The target was a DUF4303 domain-containing protein from Neisseriaceae.

Target sequence: MLTDKQKQHIHDLAVAEITEAMADIRHKTGNERIYAFALGLVEYPCGFFCAANTVEALAQSLEQDDDNEEDSIWFWYPSEWVYDGQFTDNRVHQAIKVIGEHLDDDDQIGYAQLRHDYQECLIAALQTCDTQGIFGAERARGEMVLFLHYVDIFDEDVDDQSSAILNPPALHHAFLQRWDEETSGSLKATLLGWVDELYED

Starting minibinder sequence: MLTPAQRRVVEEYDRLLEIVARERKRPIPSVKGFLRMIRFLSPDDIRRAVLRFIERHKDEEKLTEEAREAVLRAIDEWEEEVRR

Computed backbone of the complex, before any changes:
Amino acid sequence: MLTDKQKQHIHDLAVAEITEAMADIRHKTGNERIYAFALGLVEYPCGFFCAANTVEALAQSLEQDDDNEEDSIWFWYPSEWVYDGQFTDNRVHQAIKVIGEHLDDDDQIGYAQLRHDYQECLIAALQTCDTQGIFGAERARGEMVLFLHYVDIFDEDVDDQSSAILNPPALHHAFLQRWDEETSGSLKATLLGWVDELYED
Amino acid sequence: MLTPAQRRVVEEYDRLLEIVARERKRPIPSVKGFLRMIRFLSPDDIRRAVLRFIERHKDEEKLTEEAREAVLRAIDEWEEEVRR
């Protein structure tokens, strides 16, 4: 659906917007330990948002939600995370909207093709940002999962597929078990351990 | 702050999200989180996103025509406010 020129253009715009958003997130989080950064999307072709969560923010969310302590929205739903990253212009939004607005609402094939191409552009933009050091290096990078998330599809295939491309294998394999706190080495179990460390002397 | 029309859209869309989340056995996201995510969307963008959601989940029996019409009607009311 996207031409090569459109893909390159969207990629370059997304790199700039993600870079600005991550700088804003780092300013807001200070010394907090960021464990995840994600691009949030809806199926309709429009701009993305950038969100991050920290061990400290997760701990606070879990304390405030005592009645839903097994409710996992705080762990892995980027829309619920405390930190979103601001960027000045909505240029990716304008570029993708112009292309997508010609699709009929029931054009399943057209939307699927455009979504696939757009996803590839955004994954490539995250890889470019990662190569530039935006998400840190070594241990810090290996402890911060990157992924894409659709808030209106309820299909974790994209989360899992993007994680496989964006993250070191060990982190990705832990992420695949992100909902399971019983399995040693799962990302949820690891995060709960880090939360417990906040309360240790 | 949400106007009454915007609040109505949020409430009706949240019902659709809840239906699908329950049928997929997924945690139900808060409506406040959804609003923070769609900061760039005009009423027309919201309508298109909702129509895509409805079409994607069209085989879901519990997404009744009444529920779908309620959210679309709320968006129509919001769009009229914006045009004034």

All structures and binding effects described here were computed, not measured.

The first variant, R24->K + S30->N + R36->E + F53->Q, gave a large predicted loss. Binder N30 lacked the serine's hydrogen bonds to target E80, and E36 placed negative charge near target D84. Binder Q53 hydrogen-bonded to target D152 but gave up contact with F154, while K24 lost a hydrogen bond to the F154 backbone. Any of these could have contributed.

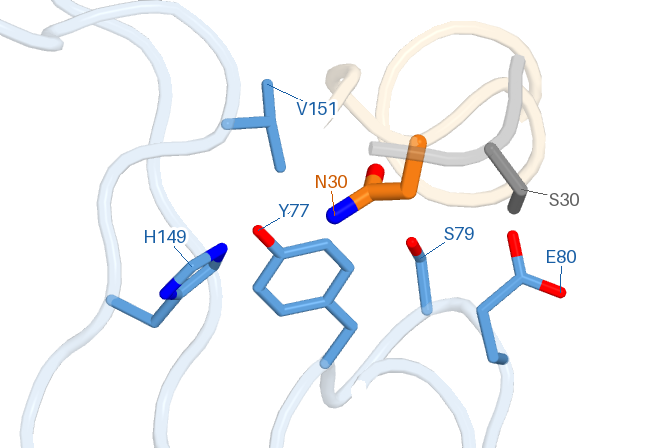
S30->N near target S79 and E80, with the old binder overlaid on the new pose (old side chain gray, new orange, target residues blue). The close-ups each come from a single predicted structure, whose polar contacts are dashed; the text goes by what most predictions agree on, which may be fewer bonds.

M37->F + H57->Y was favored by the calculation and became the running best. In the binder's second helix, M37 had contacted target F49, whereas F37 also reached L41, V42, C46 and V151, probably filling this hydrophobic patch better. In the third helix, Y57 replaced the histidine's hydrogen bond to the target D152 backbone with one to the F154 backbone, and lay against F154. Neither substitution was tested alone.

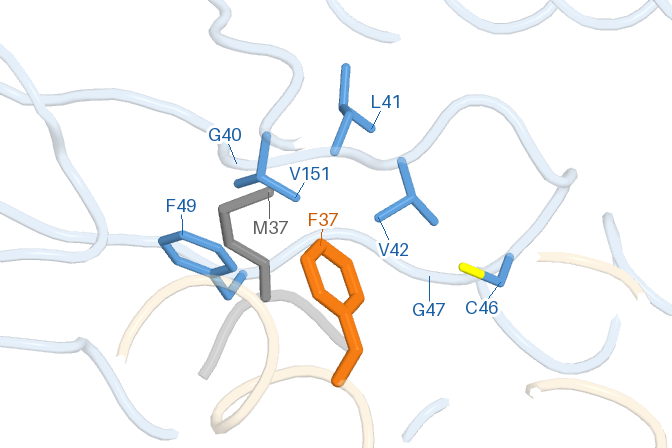
M37->F among target L41, V42, C46, F49 and V151, with the old binder overlaid on the new pose.

P29->S + S30->G + D45->N + Y57->P was far inferior to the running best by the score. Binder positions 29 and 57 both lost contact with target F154, and neutral N45 lost the salt bridge to target K97. Binder G30 kept only its backbone hydrogen bond to target E80, although S29 added one. Proline may also have distorted the third helix.

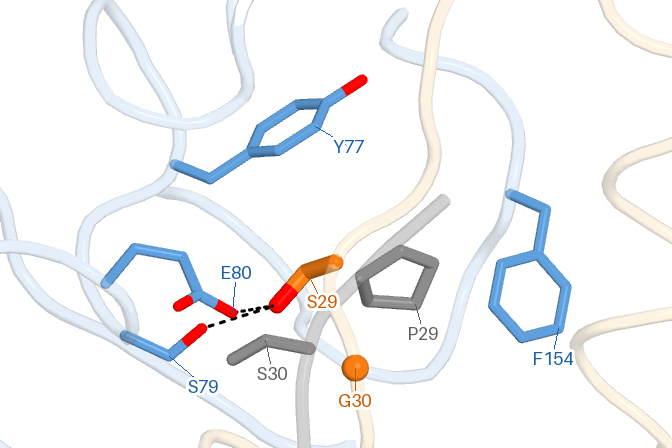
P29->S + S30->G near target Y77, E80 and F154.

The calculation strongly disfavored R26->S + P29->V + F53->M + Y57->A. Each original binder residue had touched target F154, and none of the replacements did. The backbone hydrogen bonds from the binder's loop to target Y77 and E80 also disappeared, suggesting that uncovering F154 unsettled the neighboring interface.

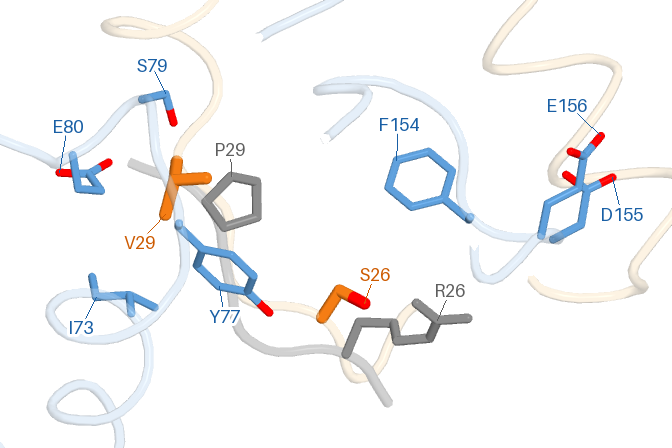
P29->V + R26->S near target I73, Y77, F154 and E156.

A67->K produced a predicted gain and was carried forward. Neither residue at this position in the binder's fourth helix made steady contact with the target. Elsewhere, binder R26 gained a salt bridge to target D157 and Y57 a hydrogen bond to D155, while other contacts were lost. Added positive charge may suit this acidic target, but no direct contact explained the result.

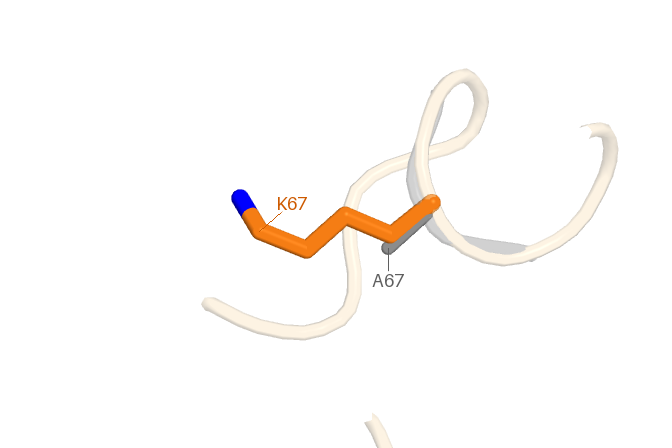
A67->K, with no target residue close enough to be drawn.

S30->T left the score about level, and the running best stood. In the binder's loop, threonine retained the hydroxyl group and the backbone and side-chain hydrogen bonds to target E80. Its extra contact with E80 brought no evident benefit.

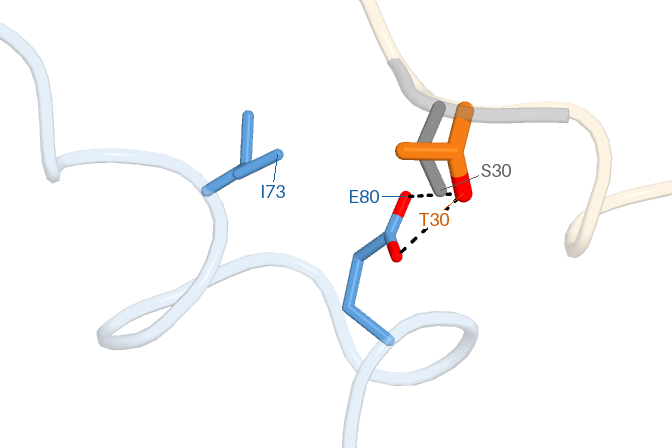
S30->T near target I73 and E80.

S30->T + R52->M was likewise neutral in the calculation and was not kept. Binder R52, in the third helix, had formed a salt bridge with target E43 and hydrogen bonds to Q108 and the D105 backbone. Methionine gave these up but lay against target E43, Y44 and Y111. Because S30->T alone had been neutral, the arginine's polar bonds appeared dispensable.

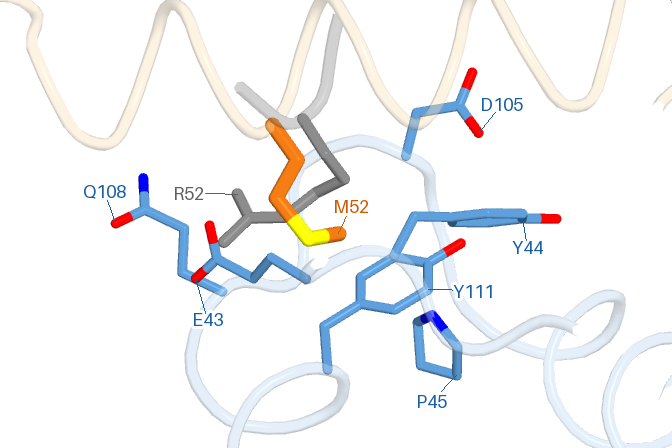
R52->M near target E43, Y44, D105, Q108 and Y111.

I28->R + F34->W + F40->L + F53->L led to a large predicted loss. Binder F34 had rested against target V42 and V151, which the bulkier tryptophan only grazed. Binder L40 lost contact with target G47, and L53 lost the phenylalanine's packing with D152 and F154. Position 28 remained peripheral, so poorer fit at the aromatic positions was a plausible cause.

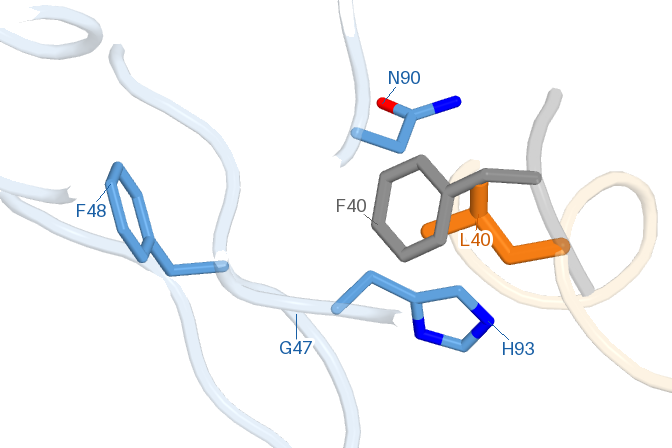
F40->L near target G47, F48, N90 and H93.

E55->A made no appreciable difference to the score and was not adopted. The binder's glutamate had touched target D106, whereas alanine only brushed Q108. This side chain in the third helix seemed to contribute little.

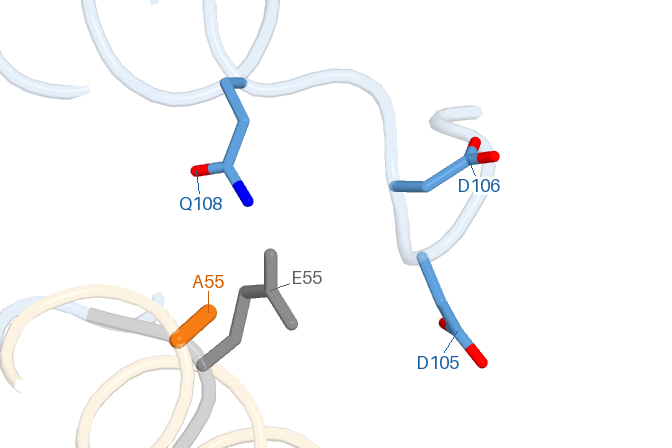
E55->A near target D105, D106 and Q108.

Y13->P was strongly disfavored by the calculation. Binder Y13 had hydrogen-bonded to target D152, while proline made no lasting contact. Proline also lacks the amide hydrogen that helical bonding requires, so it may have disturbed the first helix, which carried binder L17, V20 and A21 against target F154.

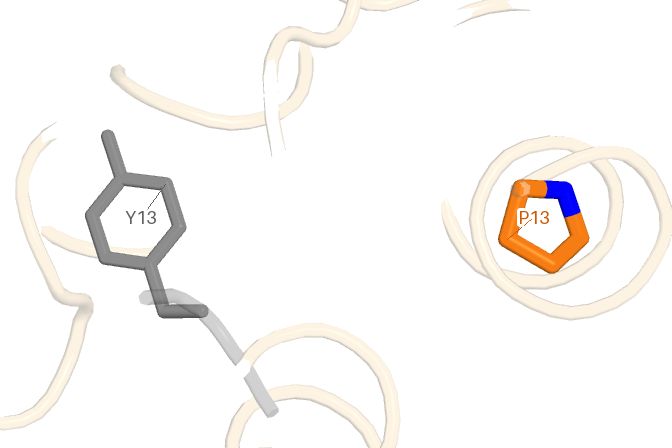
Y13->P, with the old binder overlaid on the new pose and no target residue close enough to be drawn.

R26->K + S30->A + R39->A + L41->E was inferior by the score. Binder K26 still touched target F154 but lacked the arginine's salt bridge to D157 and hydrogen bonds to the F154 and E156 backbones, suggesting that positive charge alone was insufficient. Binder A30 lost the side-chain bond to target E80, and E41 traded contact with target C46 for a hydrogen bond to H93. Position 39 stayed off the interface.

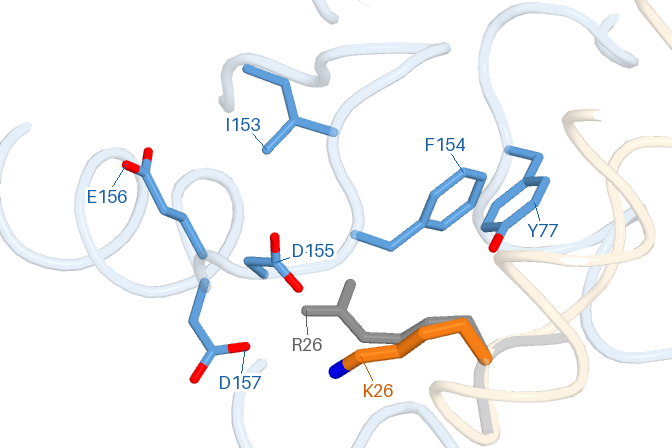
R26->K near target F154, E156 and D157.

R24->K + F40->I + D45->E + R52->M yielded a predicted gain and became the running best. Binder K24 remained against target F154, and I40 contacted target H93 in place of G47. The longer E45 kept the salt bridge to target K97 and added contact with Y44, despite approaching the like-charged E101. Binder M52 again lay along target E43, Y44 and Y111. R52->M had appeared neutral earlier, but no substitution could be credited individually.

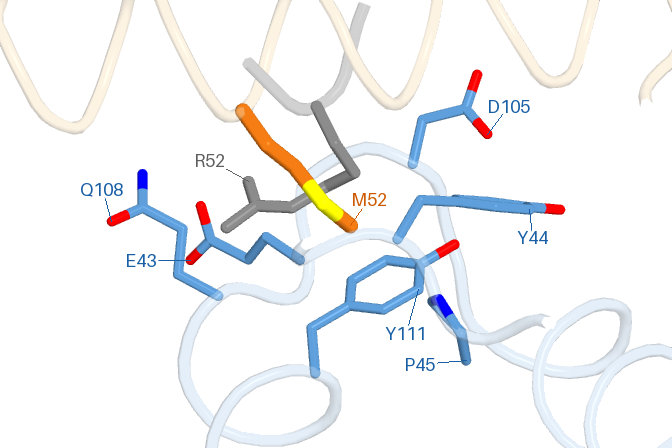
R52->M near target E43, Y44 and Y111.

Retested on this running best, S30->T gave neither a predicted gain nor a loss, and serine was retained. The hydrogen bonds to target E80 again persisted, consistent with either small hydroxyl side chain serving equally well.

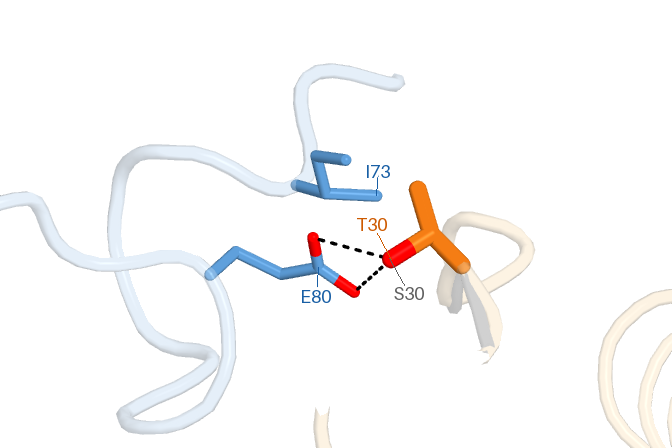
S30->T beside target E80 and I73.

V20->P + K24->R + I28->L + L41->T was markedly inferior by the score. The smaller binder T41 kept contact with target C46 but lost Y44, and R26 lost its salt bridge to target E156. Positions 20 and 24 still touched target F154, and 28 remained marginal. Another proline in the first helix may have mattered more than these modest contact changes.

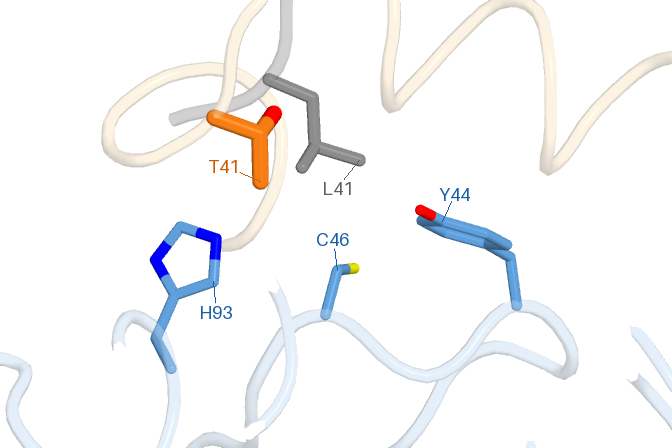
L41->T near target Y44, C46 and H93.

A large predicted loss followed G33->Y + M52->K. Binder G33, in the second helix, had sat close to target S79 and V151, and tyrosine pressed against both and V42. Binder F37 meanwhile lost contact with target V151, and I40 with H93, suggesting that the new ring crowded the helix out of position. Binder K52 also lost contact with target Y44.

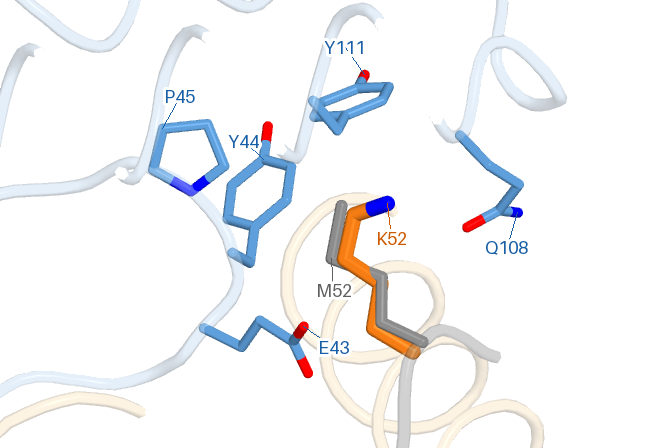
M52->K near target E43, Y44 and Y111.

Y13->H + M52->E + E55->S + R56->Q scored about the same as the running best, which was retained. Binder H13 hydrogen-bonded to target D152, and E52 exchanged contact with target Y44 and Y111 for a salt bridge to R115. Binder Q56 gave up a salt bridge to target E43 but removed a like charge near R115, while position 55 stayed peripheral. These changes may have offset one another and the lost packing of binder F53 and Y57 with target F154.

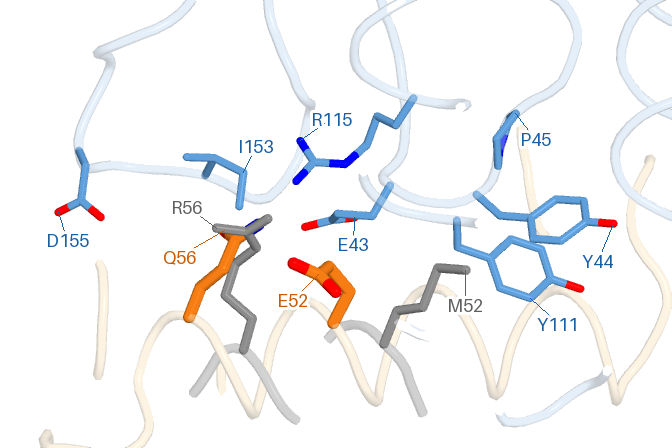
M52->E + R56->Q near target E43, Y111, R115 and I153.

A21->E + R26->E + G33->A + Y57->N was heavily disfavored by the calculation. Charge reversal at binder position 26 removed the salt bridge to target E156 and the contact with W179, and neighboring P27 lost its hold on target Y77. Binder N57 no longer engaged target F154. Binder E21 still touched F154 but brought negative charge toward an acidic loop, while A33 added contact with target V151.

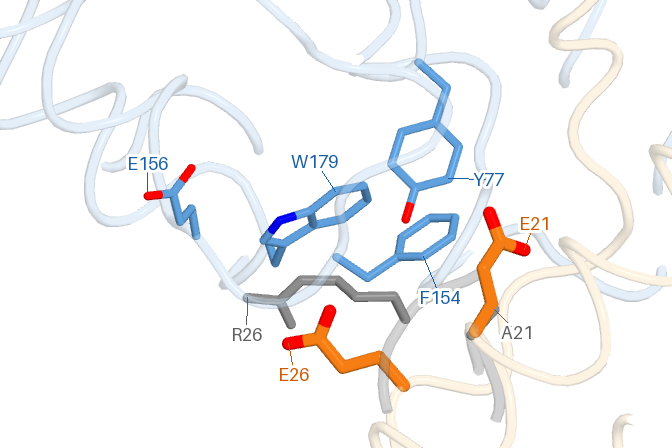
R26->E + A21->E near target Y77, F154, E156 and W179.

The best design overall carried R24->K + M37->F + F40->I + D45->E + R52->M + H57->Y + A67->K. It was far superior to the starting design by the score, and its interface was predicted with confidence.

Final sequence: MLTPAQRRVVEEYDRLLEIVAREKKRPIPSVKGFLRFIRILSPDEIRRAVLMFIERYKDEEKLTEEKREAVLRAIDEWEEEVRR

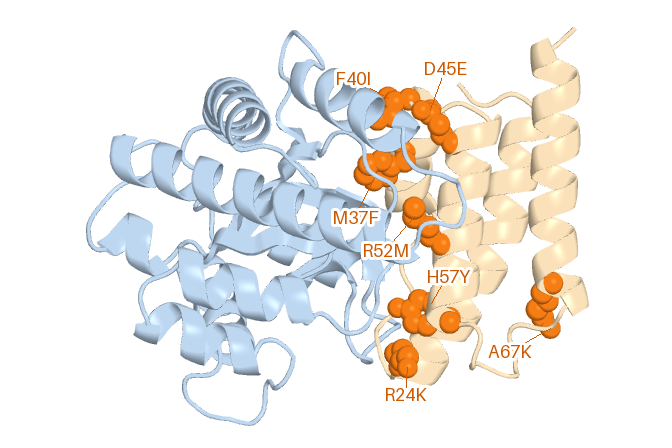
The final complex, with the target pale blue, the binder pale orange and side chains that differ from the start shown as orange spheres.

Although most substitutions were tested in groups, the predictions favored a binder that enclosed target F154 with L17, V20, A21, K24, P29 and the aromatic F53 and Y57, and that filled the hydrophobic patch at target L41, V42, C46, F49 and V151 with F37. In the binder's loop, they favored arginine at 26 near target E156, proline at 27 against Y77, and serine or threonine at 30 for E80. An acidic residue at binder position 45 suited target K97, leucine at 41 covered target Y44 and C46, and lysine at 67 helped without direct contact. Binder position 52 accepted arginine, methionine or, alongside other substitutions, glutamate, and 55 needed no particular side chain among those tried. The calculation disfavored variants that put proline in the binder's helices, removed the aromatic rings at 53 or 57, replaced R26, enlarged G33, or brought acidic side chains toward target D84 or the acidic loop following F154.